The target is the co-chaperonin GroES.

Target sequence: MNLRPLHDRVIVKRVENETKTASGIVIPDSAAEKPDQGEVLAVGPGKKNDKGELGAMAVKVGDRVLFGKYSGQTVKVDGDELLVMKEEDLFAVVEK

Starting binder sequence: SMKEERARRELIADLERLNARNAAEIARMEEEWKREHAETGEGTEEAFWEKNGEAIIQAMAKRIIRVMKEFEARHQ

Computed backbone of the complex, before any changes:
């Protein structure tokens, strides 16, 4: 595992994409290419600027995020998986 | 539902408290590392994370999972 400081890192748990079968929801032909979704469980303090001041992170605990299928590093705990990702690897925050 | 939204806010609050505690612990560990390795020139943030990073991330992940499981048990 290639780890770096948590400055701009987030810890994410994958969640199911809103794809359903047997209930009438259609999965597009490119479903295997869809971005993964996850929920933010932890957020680093932010990157420091040139003055040594911490910048704000774009995400917070509880946000649902989209990211690439191969983004981040996997951390396994007792049969569960979390992802450690850089903020810049996130595509978007899903607004509720 | 209001019950589900209240429960979700509770989980978020629990995770935020854990995140703050973990950050403080990591900061203390890094400062101690810098002091202990000042003479060798290896008291850098990079060296700290190279040596300790995997263990730290594993511990954080375990604590996060525990908080989530305890929350689920309270709200079944």

Every structure and every verdict on binding here comes from prediction, not measurement.

## Position 15

What does L15K do, given that the binder's L15 rests against target L41 and V61?

Predicted binding is sharply reduced, and the starting design remains the parent. The variant has no reliable pose, probably because a charged lysine suits this hydrophobic patch poorly.

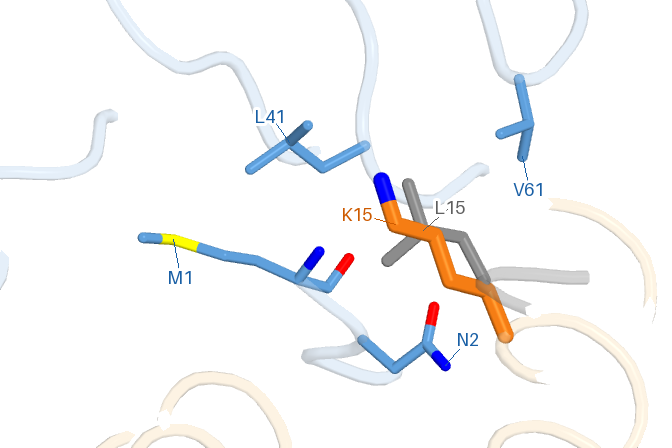
L15K near target L41 and V61, with the old side chain gray, the new one orange and target residues blue. In every panel, a dashed line is a polar contact in that particular model; the text counts only contacts that most of the models share.

## Positions 8 and 16

Binder R8 forms a salt bridge with target E39 and a hydrogen bond to the G62 backbone, while binder E16 touches target V61. What follows from R8M with E16F?

The predicted effect is strongly negative, with no dependable pose. Methionine cannot replace arginine's polar bonds, but the bulky phenylalanine may also be responsible.

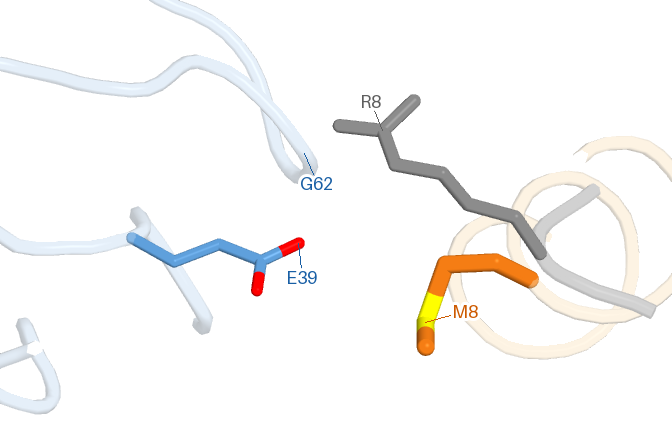
R8M, laid onto the parent's pose, beside target E39 and G62.

## Position 61

How does A61K fare, where the binder's alanine only grazes target V75, V77 and L82?

Predicted binding is greatly reduced, and the binder's placement becomes uncertain. A long, charged side chain probably fits badly against these hydrophobic strand residues.

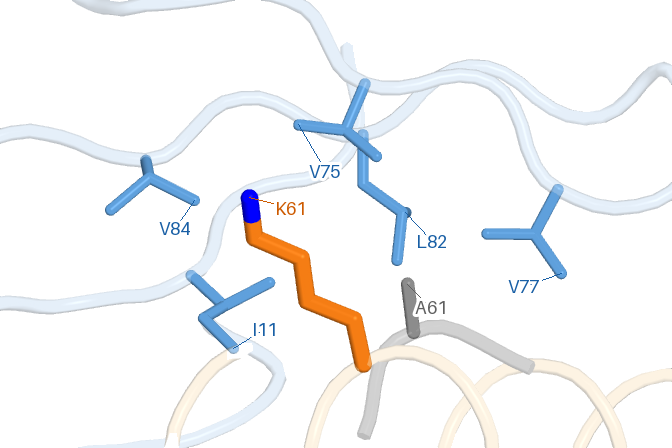
A61K among target V75, V77 and L82.

## Positions 53 and 61

What about G53N with A61Y, when binder G53 just brushes target L3 and A61 lies by V75, V77 and L82?

This pair has a large negative predicted effect and yields no trustworthy pose. G53N may contribute, but the results with both lysine and tyrosine suggest little room at 61.

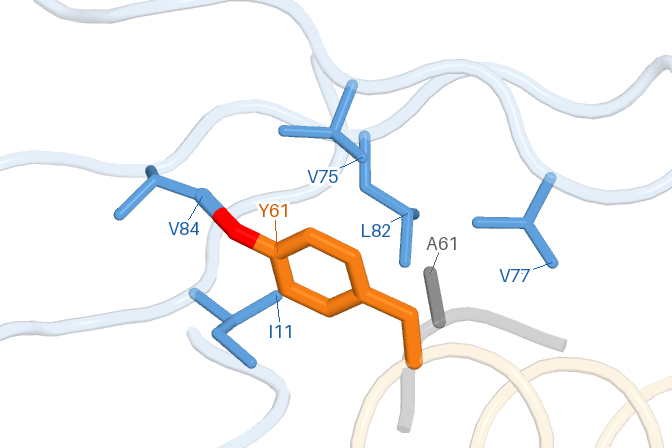
A61Y among target V75, V77 and L82.

## Position 62

Binder K62 lies against target V77, so what happens with K62L?

Predicted binding is reduced. Leucine still touches V77. Elsewhere, binder N19 gains a hydrogen bond to the target's L41 backbone, and binder W49 loses contact with target L6. These shifts do not clearly explain the decline.

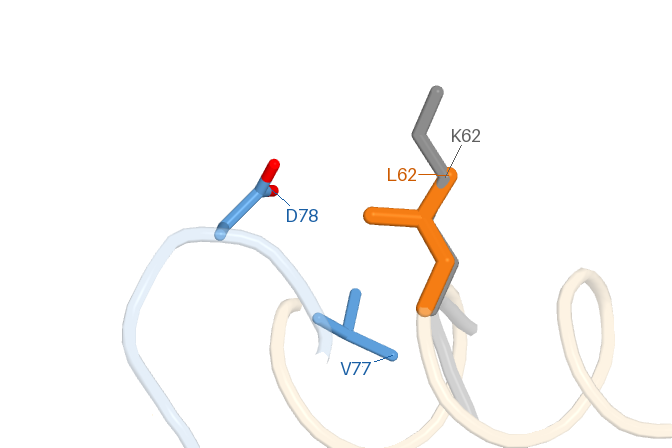
K62L beside target V77 and D78.

## Position 54

What comes of E54N, at a binder glutamate that touches target L3?

Predicted binding is essentially unchanged, so the parent stays. Asparagine keeps the L3 contact, which apparently needs no negative charge.

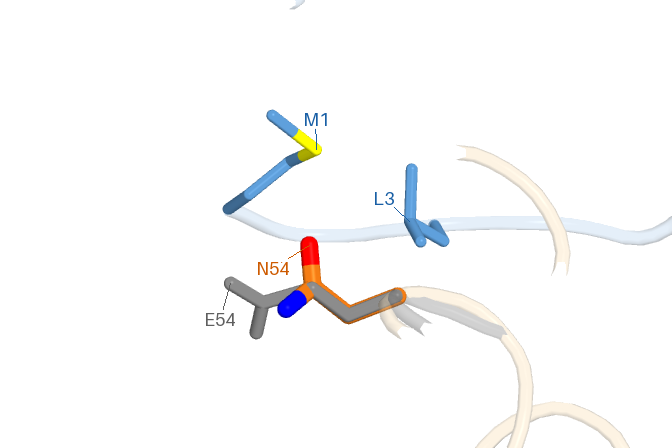
E54N near target M1 and L3.

## Position 23

Binder A23 has no steady contact with the target. What does A23N do?

The predicted effect is positive, and this variant becomes the parent. N23 hydrogen-bonds to target R9 and the V43 backbone and sits against G44. Its amide, able to donate and accept hydrogen bonds, probably engages polar groups that alanine cannot.

Other contacts shift too: binder E45 gains a salt bridge with target K48, though binder K34 nears that same positive charge. Binder M60 moves from target L6 to I11, while binder L15 and E45 lose touch with target L41 and P5, respectively.

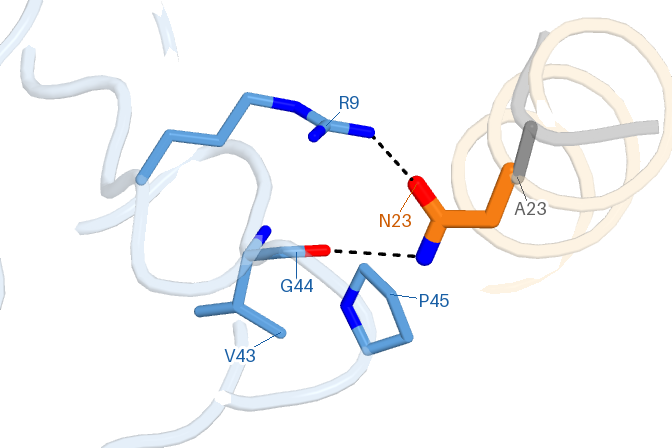
A23N beside target R9, V43 and G44.

## Position 69

What is the effect of K69M, given binder K69's salt bridge with target D80?

Predicted binding holds about level, and the mutation is not kept. Methionine finds no steady partner, and the bridge from binder E45 to target K48 also disappears. Neither bridge seems essential.

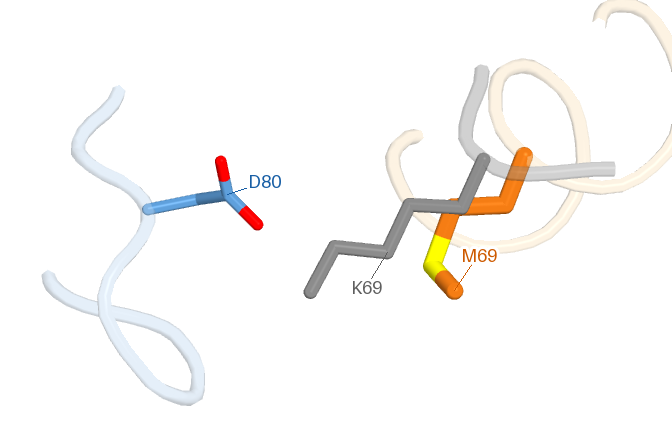
K69M near target D80.

## Positions 49 and 64

Binder W49 touches target P5, and binder I64 nestles against target I11, L41 and L82. How do W49M and I64R fare together?

Predicted binding is severely reduced, and no credible pose emerges. Arginine's charge in a hydrophobic cluster is a likely cause, although losing tryptophan's broad ring may also matter.

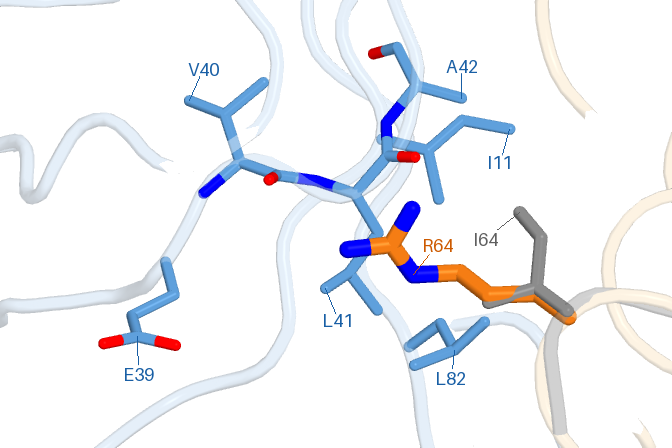
I64R, laid onto the parent's pose, near target I11, L41 and L82.

## Positions 53 and 69

What if G53Y, at the binder glycine grazing target L3, accompanies K69D, at the lysine paired with target D80?

The predicted effect is roughly neutral, and neither is retained. Y53 hydrogen-bonds to target Q73, while D69 has no steady contact. A gain might offset a loss, but K69M already suggests that the D80 bridge is dispensable.

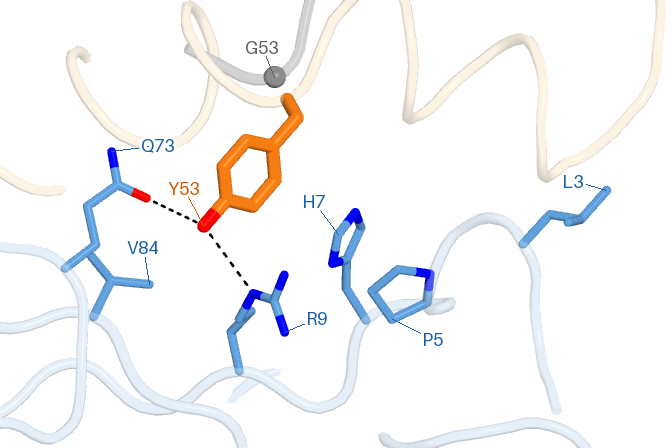
G53Y with target L3 and Q73.

## Position 23 again

Binder N23 bonds to target R9 and the V43 backbone and touches G44. What does N23E change?

Predicted binding is about the same, so asparagine stays. Glutamate trades those contacts for a salt bridge with R9, and binder W49 now touches R9 too. The charge pairing plausibly compensates for the lost bonds.

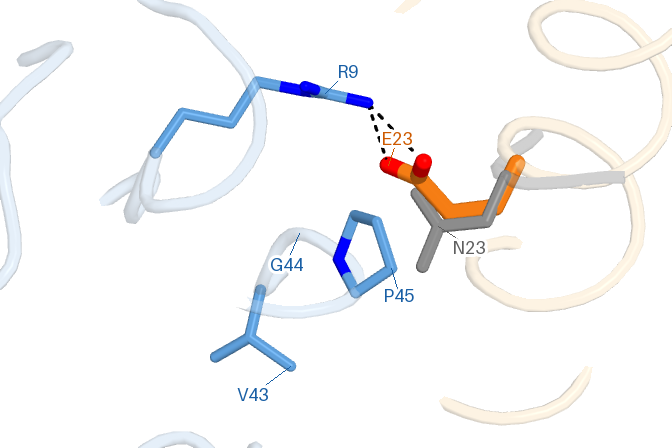
N23E beside target R9, V43 and G44.

## Positions 22 and 56

Neither N22 nor I56 of the binder steadily touches the target. What results from N22D with I56V?

Predicted binding is improved, and both mutations join A23N in the new parent. Neither new residue makes a steady target contact, so contacts do not explain the gain, and neither can be credited alone.

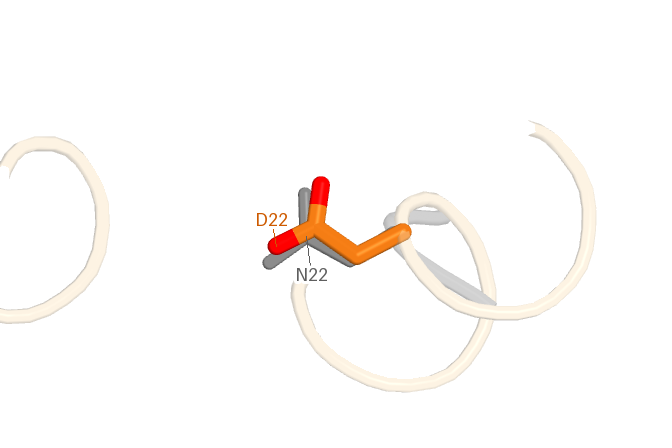
N22D, with no target residue close enough to draw.

## Positions 23 and 40

How does N23A with T40L turn out, when binder N23 engages target R9, V43 and G44 and binder T40 has no steady partner?

The predicted effect is negative. Neither new residue holds a target contact. Binder E30 and A61 lose target H7 and V75, respectively, while binder E45 and M60 pick up H7 and L6. Losing asparagine's bonds is the likelier cause, given the A23N result, though T40L is not tested separately.

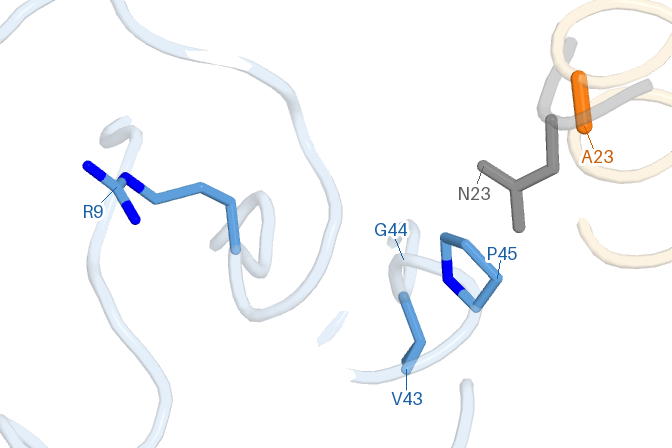
N23A near target R9, V43 and G44.

## Position 32

What does E32R do at a binder position lacking steady target contact?

It leaves predicted binding practically unchanged and is not adopted. Arginine finds no partner either, so the charge reversal is probably too distant to matter.

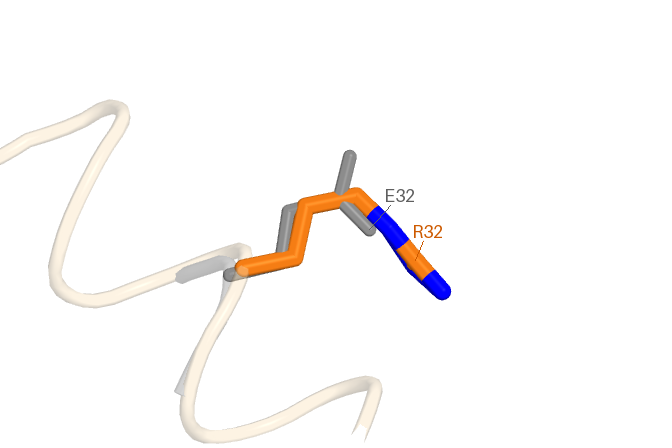
E32R, with no target residue within drawing range.

## Position 45

Binder E45 forms a salt bridge with target K48. What follows from E45H?

Predicted binding is reduced. Histidine only skims target H7. Binder N23 loses target R9 and G44, and binder E30 loses its bond to H7. Since the K48 bridge vanishes harmlessly with K69M, these wider losses may be the better explanation.

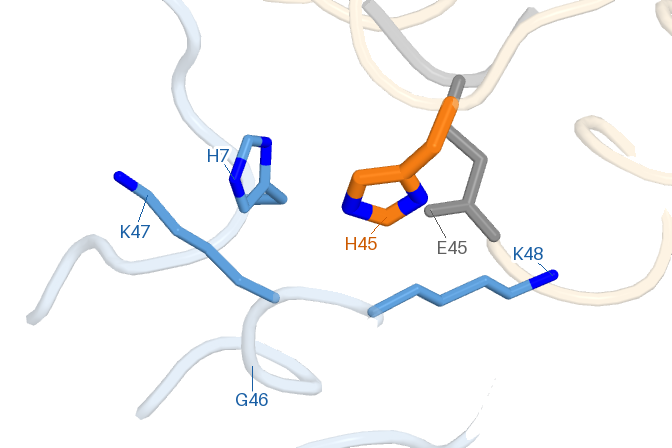
E45H near target H7 and K48, with the parent laid onto the new pose.

## Position 39

The binder's own E39 makes no steady target contact. How does E39G fare?

The predicted effect is negligible, and the parent stands. Glycine makes no contact either, and any added flexibility appears tolerated.

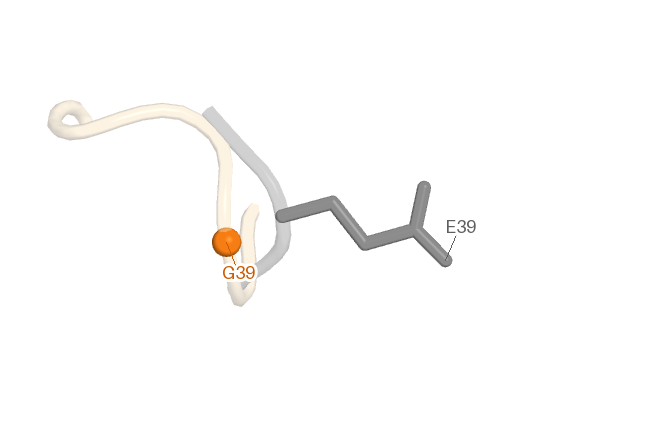
Binder E39G, with no target residue near enough to show.

## Glutamine at 23

What happens with N23Q, which lengthens the binder side chain that contacts target R9, V43 and G44?

Predicted binding is reduced. Glutamine merely brushes target L6, V43, G44 and P45, and the surrounding contacts shift as they do with N23A and T40L. The extra carbon probably misplaces the amide, whereas the similarly long glutamate can use its charge to hold R9.

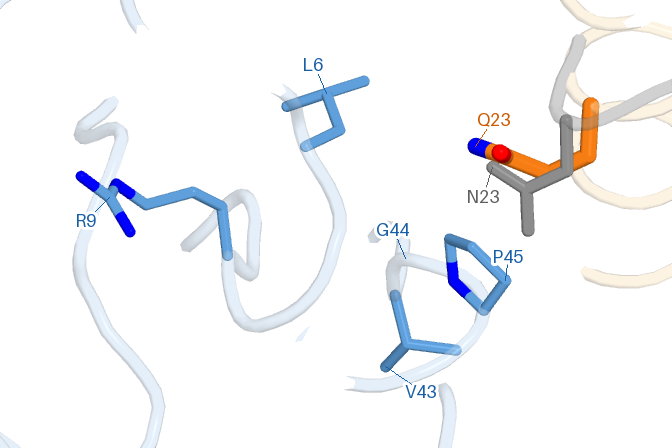
N23Q near target L6, R9, V43, G44 and P45.

## What GroES wants from a binder

The best design carries N22D, A23N and I56V. Its modelled interface is confident, and its predicted binding is greatly improved over the start.

Final sequence: SMKEERARRELIADLERLNARDNAEIARMEEEWKREHAETGEGTEEAFWEKNGEAVIQAMAKRIIRVMKEFEARHQ

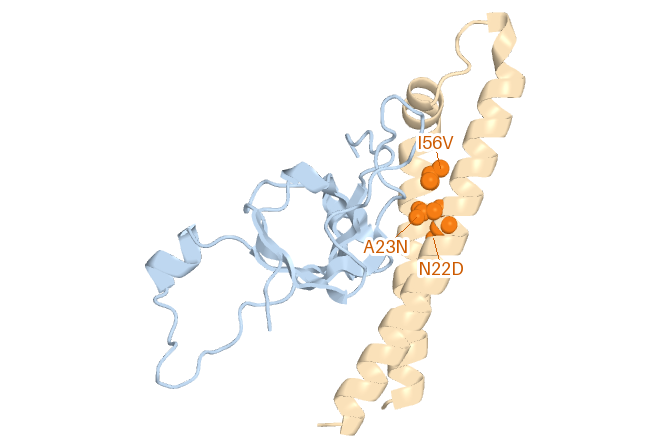
The final complex, with the target pale blue, the binder pale orange and the side chains changed from the start as orange spheres.

The predictions favor hydrophobic side chains against the target's strands: binder L15 on L41 and V61, I64 on I11, L41 and L82, and a small A61 by V75. Binder M60, I65 and M68 extend this surface and W49 covers target P5 and L6, though none of these four is varied alone.

Around that core, the modelled interface uses well-placed polar groups: binder R8 with target E39 and G62, N19 with the V43 backbone, and N23 with R9 and V43. Glutamate serves about equally at 23, while glutamine and alanine are disfavored. The predictions also favor keeping binder E45 and K62, and the D22 and V56 pair, whose benefit is unexplained.

They argue against lysine at 15, bulk at 61 and, less certainly, arginine at 64. Binder positions 32, 39, 54 and 69 tolerate the substitutions tried.